Mutations in a nanobody designed against a molybdopterin dinucleotide-binding domain protein

The target is a molybdopterin dinucleotide-binding domain-containing protein from Gemmatimonadota, possibly a single domain of it. The site combines β-strands and loops, and presents both hydrophobic and charged side chains.

Target sequence: MPEDARNRPLRVASFIGTRAADTDRGPQVRIHPEDAHSRLLADGELAWVHGPRRQELATVAVDESMRRGDCALRDITGVAPSEVVRVVKPDLDSHTRRGHFA

Starting nanobody (VHH): QVQLVETGGGLVQPGGSLRLSCAASGFSVSNALMGWARQVPGKGLEWVSRIEPGGPVRYQDSVKGRFTISRDNAKSTVYLQMNSLKPEDTAVYYCAKMDDGPFGSEALWGQGTQVTVSS

This is the structural model for those sequences.
Amino acid sequence: MPEDARNRPLRVASFIGTRAADTDRGPQVRIHPEDAHSRLLADGELAWVHGPRRQELATVAVDESMRRGDCALRDITGVAPSEVVRVVKPDLDSHTRRGHFA
Amino acid sequence: QVQLVETGGGLVQPGGSLRLSCAASGFSVSNALMGWARQVPGKGLEWVSRIEPGGPVRYQDSVKGRFTISRDNAKSTVYLQMNSLKPEDTAVYYCAKMDDGPFGSEALWGQGTQVTVSS
């Protein structure tokens, strides 16, 4: 099993609600700057959020107020409070995904 | 069998327009969370636009008012109409299915299409 901090689960500490009229909406995962850095993710970048029941591409929000090891989710379903997710940089160079679909 | 293929990229002058197409097979685009992302060399993947099942659309702030995402369910195709192009829009553009089930292990991307905005 990888011991790399890039694969360490993050605990979902809170959810951010949005409404149709809000200017800042859509799937987002808020994480501490060091958790973003260790995963090679920058503020505004897309990342996979792998939850227990589904995975979804979401925008990374880097937020100094987050505790390390925690995240906050906006507009992402399939995850309950205090469950964990993995936040993963997409791999666009995978030949398995690009070269052949079965 | 699931596949996405992007076309429509090219070289265009600032202020010009391009229309990107994303042909999908093996799933229903009408039921999927679809979108466009782009990558500038040396940088991470940046979202551009998304279209939800049922039709709601969203745009990154830097492209609002200039880009329009749409879907033609009969042709299983997602489009990105790009107007008023700027040099900073230069990137490889990828079409994506932006969600999957819990045991999905693979991102579903096309191979990308290059857009270059330059004099």
């Amino acid at each position: 099993m990888p011991e790399d901090a890039r694969n360490r689960p993050l605990r979902v500490a809170s959810f951010i609600g949005t409404r149709a009229a809000d200017t800042d909406r859509g799937p987002q995962v808020r994480i501490h700057p060091e958790d973003a850095h260790s995963r090679l993710l920058a503020d505004g970048e897309l990342a996979w959020v792998h939850g227990p029941r589904r995975q979804e591409l979401a925008t990374v929000a880097v937020d100094e107020s987050m505790r390390r090891g925690d995240c906050a989710l906006r507009d992402i379903t399939g995850v309950a409070p205090s469950e964990v997710v993995r936040v993963v940089k997409p791999d666009l160079d995978s030949h398995t995904r690009r070269g052949h679909f079965a | 069998q699931v596949q996405l293929v992007e076309t429509g990229g090219g070289l265009v002058q600032p202020g010009g327009s391009l229309r990107l197409s994303c042909a999908a097979s093996g799933f229903s685009v009408s039921n999927a969370l679809m979108g466009w992302a782009r990558q500038v060399p040396g940088k991470g993947l940046e979202w551009v636009s998304r279209i939800e099942p049922g039709g709601p659309v969203r745009y990154q702030d830097s492209v609002k008012g200039r880009f329009t995402i749409s879907r033609d369910n009969a042709k299983s195709t997602v489009y990105l109409q790009m107007n008023s192009l700027k040099p900073e829009d230069t990137a490889v553009y990828y079409c994506a299915k932006m969600d999957d089930g819990p045991f999905g292990s693979e991102a579903l991307w096309g191979q990308g299409t290059q857009v270059t905005v330059s004099s």

All structures and binding outcomes here are predictions, with no experimental measurement behind them. Numbering runs sequentially along each chain and follows no antibody scheme. Target residues are always identified as such; all others belong to the binder.

In the starting model, CDR3 residues M98 and D100 form backbone hydrogen bonds with target L57 and Q55, respectively. D99 makes a salt bridge with target R54, and R50 in CDR2 makes one with target E56. Framework residues L45, W47, Y94 and W109 cover a hydrophobic surface formed by target L46, L57, P90 and L92. Each round mutates the best design so far, the incumbent, and is compared with it.

1. G101K/L108Q sharply reduces predicted binding. In the incumbent's CDR3, G101 only grazes target R53, R54 and Q55, and L108 has no stable partner. The variant cannot be placed reliably on the target. A lysine beside the target arginines may be repelled, but its effect cannot be separated from that of L108Q.

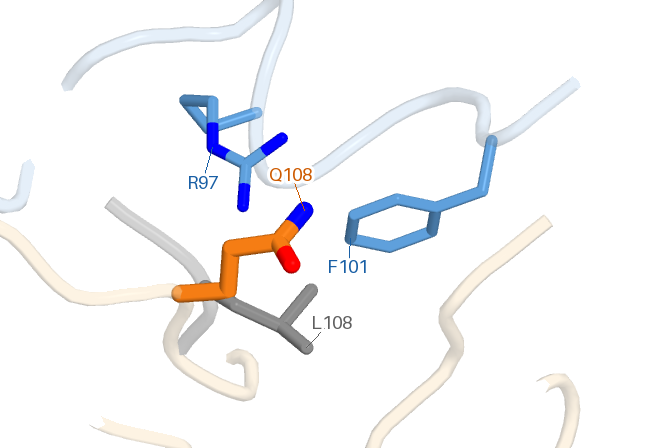
L108Q near target R97 and F101, with the old side chain in gray, the new one in orange and target residues in blue. Each close-up shows one of several predicted models, with close polar atoms joined by dashes; some don't hold up in repeat predictions, and the text doesn't count them.

2. With R58K/M98I/G101E/G104L, computed binding goes down steeply, and no dependable pose remains. Beforehand, R58 in CDR2 lies near the like-charged target R25, M98 rests against target L57, and the G104 backbone hydrogen-bonds to target Q55. Lysine keeps the charge at 58, while replacing two glycines and adding a β-branched residue may hinder the CDR3 conformation.

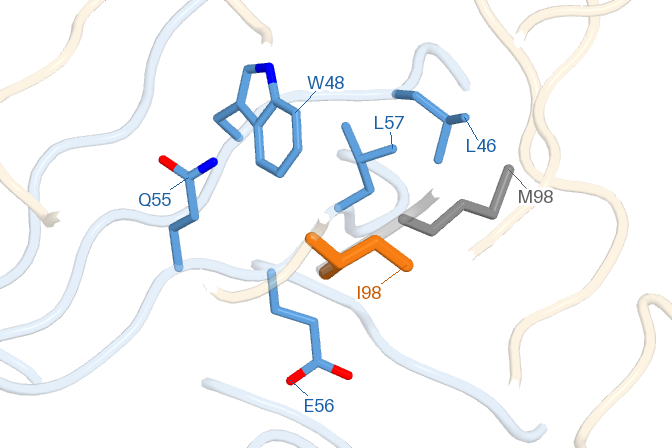
M98I with target L46, W48, Q55, E56 and L57.

3. R50E/R58K/D100L/P102S is much less likely to bind, by the model. R50E puts an acid where arginine pairs with target E56, P102S removes a ring lying against target R53, and D100L changes the side chain beside target Q55. Charge reversal is a plausible cause, but there is no trustworthy complex in which to check it. The starting design remains the incumbent.

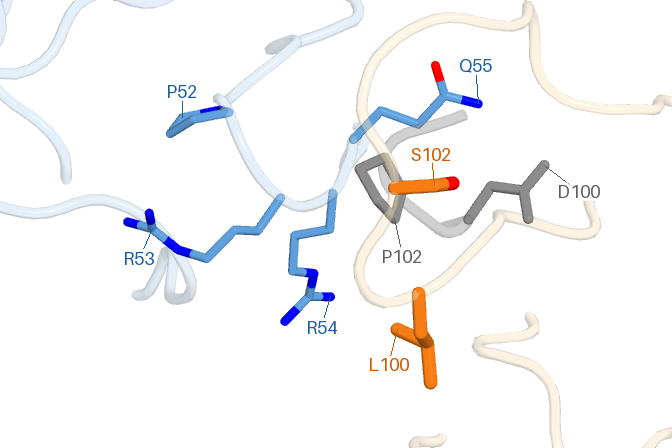
P102S and D100L with target P52, R53, R54 and Q55.

4. L33K/G101D/F103Y/S105E is predicted to improve binding. In CDR1, L33 merely rests against target E56, whereas K33 forms a salt bridge with it, despite the nearby positive charge of target R54. R50 loses its own bridge to that glutamate. The D101 backbone gains a hydrogen bond to target Q55, while positions 103 and 105 make little or no contact before or after. All four mutations are carried forward.

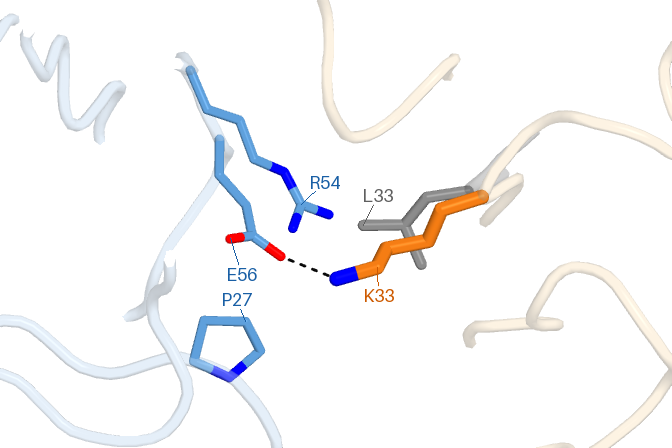
L33K with target P27, R54 and E56.

5. N31D/V57T leaves predicted binding essentially unchanged. Neither position 31 in CDR1 nor position 57 in CDR2 engages the target consistently, with either side chain. The incumbent is retained.

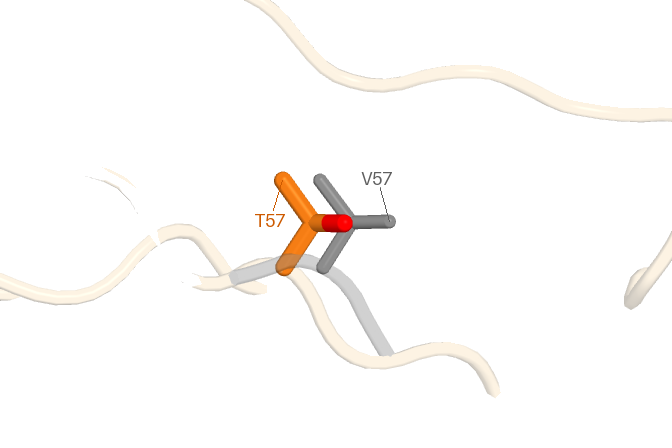
V57T, with no target residue close enough to draw.

6. M98N makes predicted affinity fall sharply. M98 pairs its backbone with that of target L57 and packs against the same residue, whereas the asparagine variant has no reliable pose. Asparagine could in principle make the same backbone bond, so the likely problem is a short, polar side chain in a hydrophobic setting.

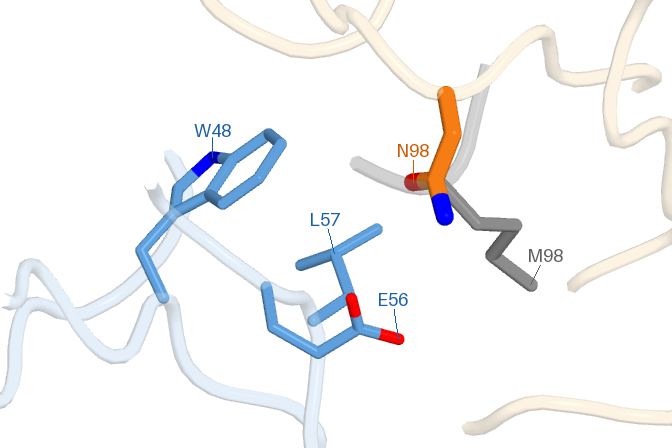
M98N with target W48, E56 and L57.

7. The reversion K33L greatly reduces predicted binding. It removes the salt bridge to target E56, and the model no longer settles on a complex. This isolates K33 as important within the round 4 set. The starting design may tolerate leucine because R50 bridges to target E56 there, an interaction the incumbent lacks.

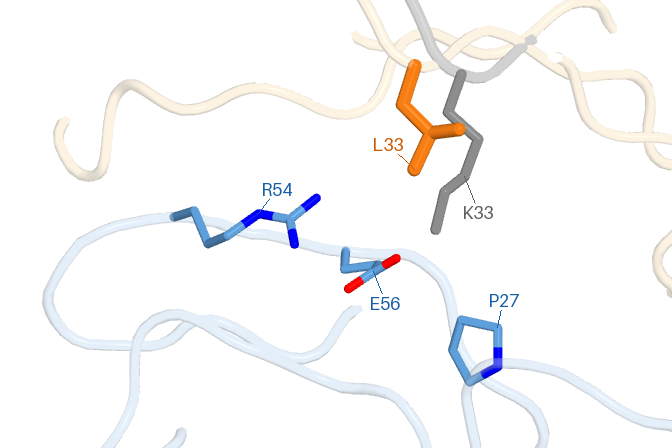
K33L with target P27, R54 and E56.

8. For M98Y/L108N, computed binding goes down by a large margin. A rigid aromatic ring replaces the flexible methionine against target L57, and a polar amide replaces a leucine that only brushes target H100. The variant's placement is too uncertain to show which change matters more.

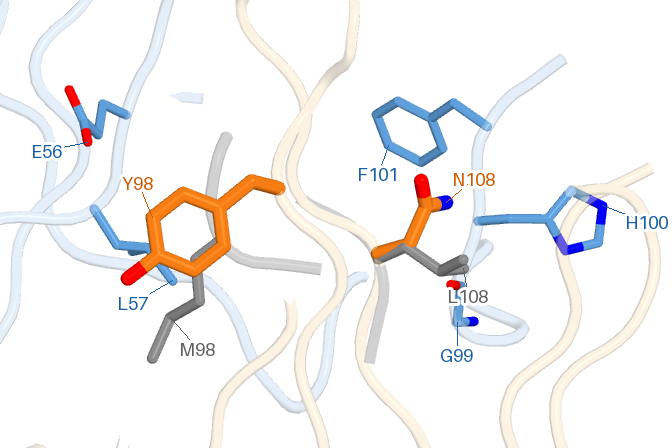
M98Y and L108N with target E56, L57, G99, H100 and F101.

9. With V57T alone, predicted affinity stays about level. Valine and the similarly shaped threonine both lack a steady partner on the target, in agreement with round 5. The round 4 design remains the incumbent.

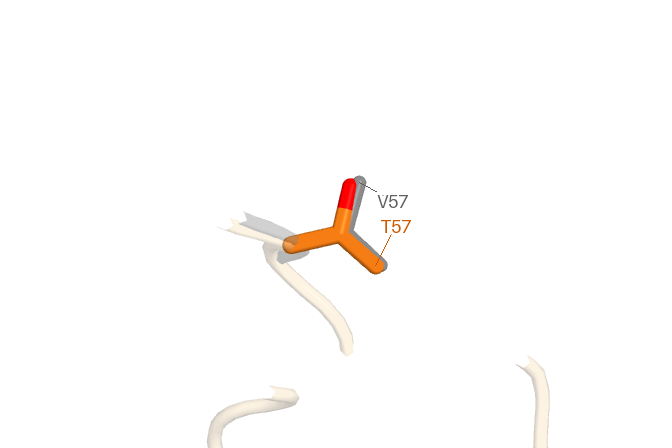
V57T in the binder, with no target residue within drawing range.

10. With D100L/G104D, predicted affinity rises. L100 keeps the backbone hydrogen bond and packing with target Q55 and also reaches target W48 and R97; leucine probably suits the tryptophan ring better than a carboxylate does. Position 104 trades a glancing contact with target Q55 for light contact with target R97 to G99. Elsewhere, Y103 meets target H100 and L108 gains packing and a backbone bond with target H95, although D101 loses its bond to target Q55. Both mutations are kept, with their separate contributions unresolved.

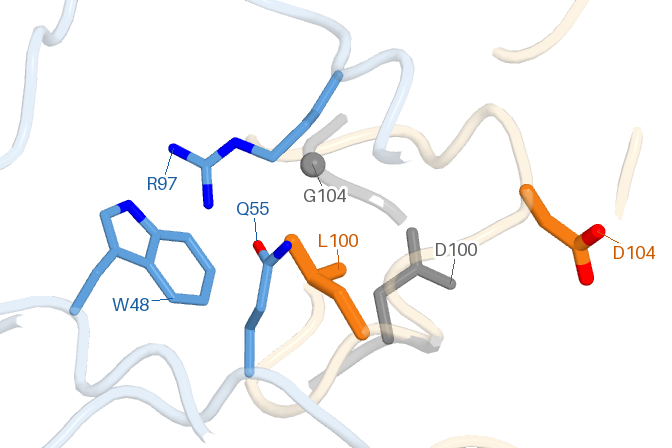
D100L and G104D with target W48, Q55 and R97.

11. M98Y/D104L/E106L/L108N is predicted to impair binding. Y98 preserves the methionine's contacts with target L57, and position 104 remains peripheral. However, L106 lacks the backbone bond that E106 makes with target R97. L108 lies against target W48, H95, T96 and R97, but N108 retains only the tryptophan. The loss therefore seems to come from a looser hold on the target's C-terminal loop.

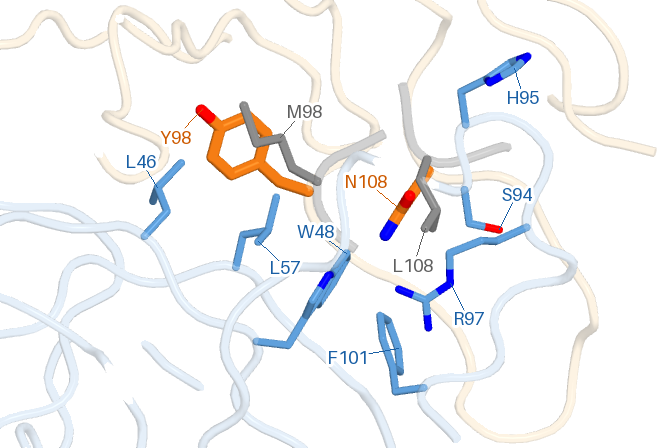
L108N and M98Y with target residues including W48, L57, H95 and R97.

12. E106Y alone reduces predicted binding. The backbone hydrogen bond to target R97 disappears, and tyrosine finds no lasting contact in its place. Y103 also loses its packing with target H100, as does L108 with target H95. Since leucine and tyrosine both fail to keep the main-chain bond, glutamate may help position this stretch of CDR3, perhaps through attraction to the basic target loop.

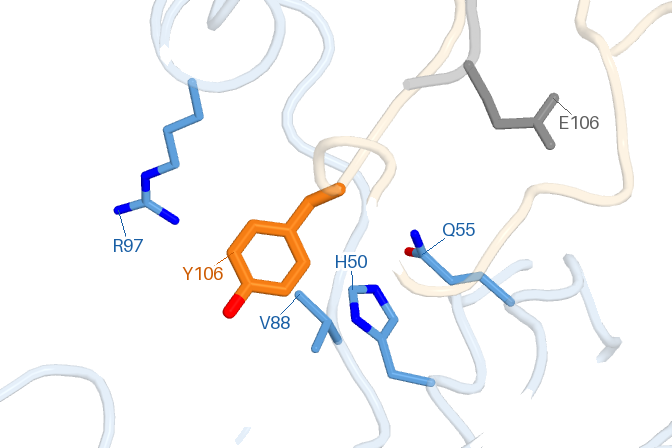
E106Y with target H50, Q55, V88 and R97.

13. With D104S, computed binding goes up. D104 only skims target R97, R98 and G99, whereas S104 hydrogen-bonds through its backbone to target R97, although Y103 loses its packing with target H100. Aspartate forms no salt bridge despite the neighbouring arginines, and a small neutral residue may let the main chain sit more favorably. This variant becomes the incumbent.

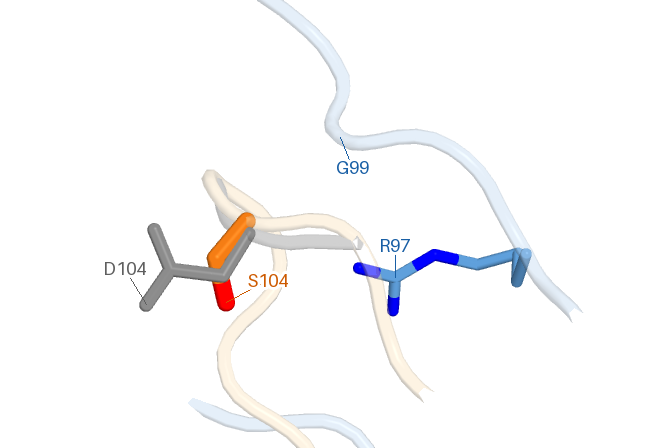
D104S with target R97 and G99.

14. N31D/V57T, applied to this incumbent, makes predicted affinity fall steeply. Both positions still lack stable target contacts, yet D101 and S104 lose their backbone hydrogen bonds to target R97. Local contacts do not explain why a pair that is neutral in round 5 is so costly here.

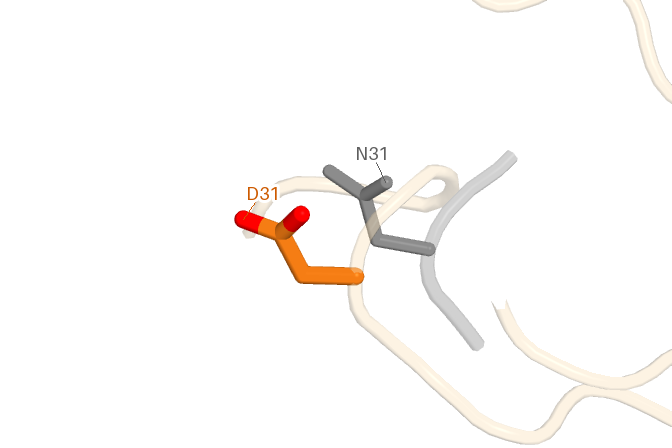
N31D, with no target residue near enough to show.

15. P56T is less likely to bind, by the model. Neither residue at this CDR2 position holds a contact with the target. L108 gains packing with target S94, while S104 loses its bond to target R97. Removing proline may loosen CDR2, but the contacts show no direct link to these changes in CDR3.

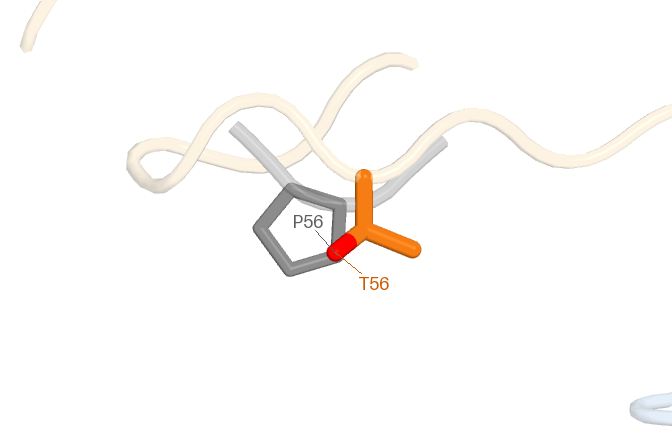
P56T, with no target residue in drawing range.

16. V57I/L100I/D101S/E106P is predicted to impair binding severely, and yields no credible pose. In the incumbent, L100 lies against target W48 and Q55, and the backbones of D101 and E106 bond to target R97. Proline restricts the main chain and has no amide hydrogen, and isoleucine branches closer to the backbone than leucine. Either could disturb CDR3, but neither is tested alone.

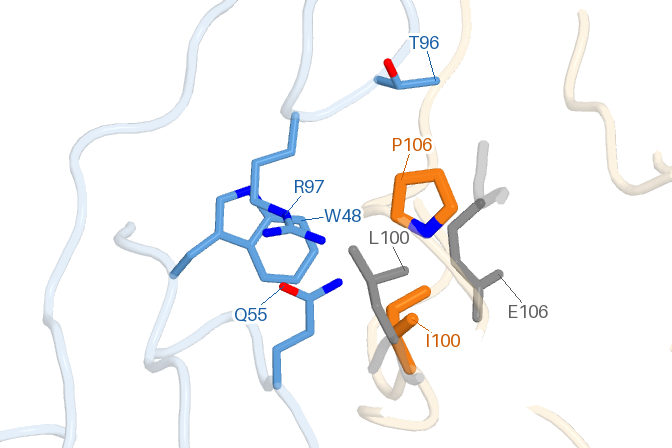
L100I and E106P with target W48, Q55, T96 and R97.

17. Predicted binding is greatly reduced by A96L/K97R/E105I/E106D. A96, K97 and E105 lightly touch target L57, W48 and R97 to G99, respectively, while E106 pairs with the backbone of target R97. The variant cannot be positioned with confidence. Added bulk at the base of CDR3 and altered acidic residues beside the target arginines are both possible causes.

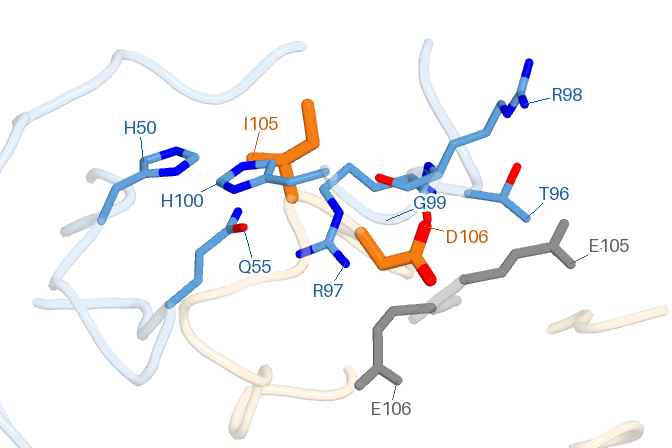
E106D and E105I with target residues including Q55, T96, R97 and R98.

18. With V57T/A107G, computed binding goes down sharply. The binder shifts, and position 107 moves from the fringe of target H95 and T96 to that of target W48. D101 loses its bond to target R97, both D101 and S104 bond to target Q55, and framework Q39 leaves target L92. Glycine may make CDR3 too flexible, but V57T, though still without a steady contact, cannot be excluded given round 14.

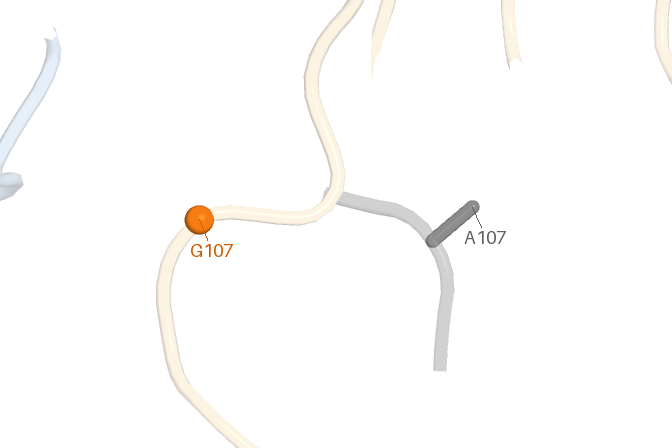
A107G, with no target residue close enough to be shown.

19. K97Y/S104D/E105D/L108Q is far less likely to bind, by the model, which finds no convincing complex. S104D undoes the favorable change of round 13, and L108Q places a polar group where leucine nestles among target W48, H95, T96 and R97. Both are plausible contributors, though the changes at the lightly contacting positions 97 and 105 may also matter. The incumbent stands.

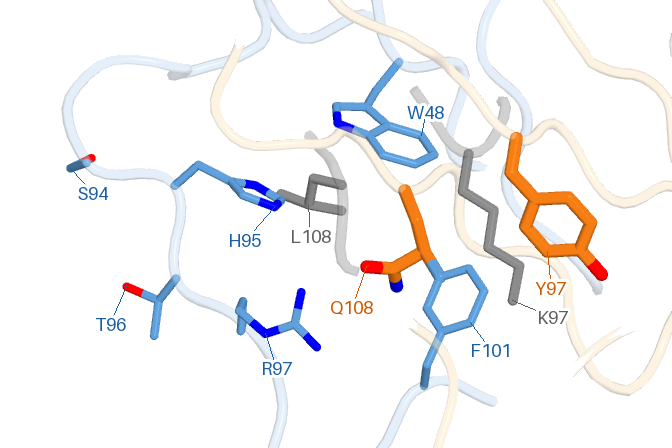
L108Q and K97Y with target W48, S94, H95, T96, R97 and F101.

The best design overall is that of round 13, which carries L33K/D100L/G101D/F103Y/G104S/S105E relative to the start. Its predicted binding is much improved over that of the starting nanobody, and its interface is modelled with moderate confidence.

Final sequence: QVQLVETGGGLVQPGGSLRLSCAASGFSVSNAKMGWARQVPGKGLEWVSRIEPGGPVRYQDSVKGRFTISRDNAKSTVYLQMNSLKPEDTAVYYCAKMDLDPYSEEALWGQGTQVTVSS

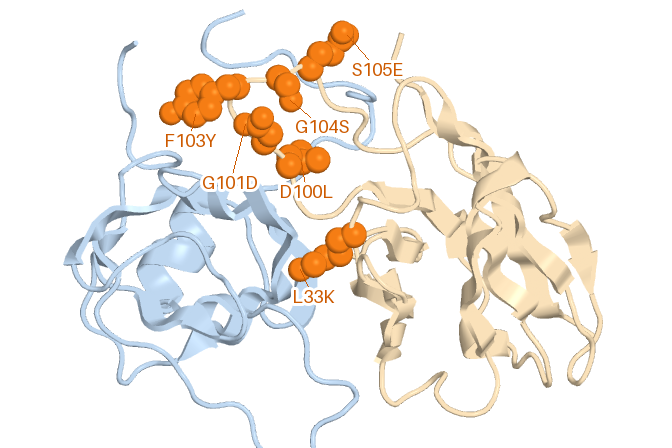
The final complex, with the target in pale blue, the binder in pale orange and side chains that differ from the start as orange spheres.

Along the target's strands, the predictions favor a CDR3 that pairs its backbone with target Q55 and L57 and presents hydrophobic side chains: methionine at 98 against target L57 and, on less direct evidence, leucine at 100 against target W48. They also favor lysine at 33, opposite target E56. D99 pairs with target R54, and framework L45, W47, Y94 and W109 cover the hydrophobic patch around target L46, P90 and L92, although no round tests these positions.

At the target's C-terminal loop, the predictions favor backbone hydrogen bonds, from D101, S104 and E106 to target R97 and from L108 to target H95. Serine is preferred to aspartate at 104, glutamate is preferred to tyrosine at 106, and leucine at 108 supplies broad packing. The clearest changes to avoid are a short polar residue at 98, loss of the positive charge at 33, an aromatic residue at 106 and threonine in place of P56. Polar residues at 108 and glycine at 107 also accompany reduced predicted binding, but are tried only in combinations. Mutations away from the interface need rechecking in each new background, since a pair that is neutral in one design can lower predicted affinity sharply in another.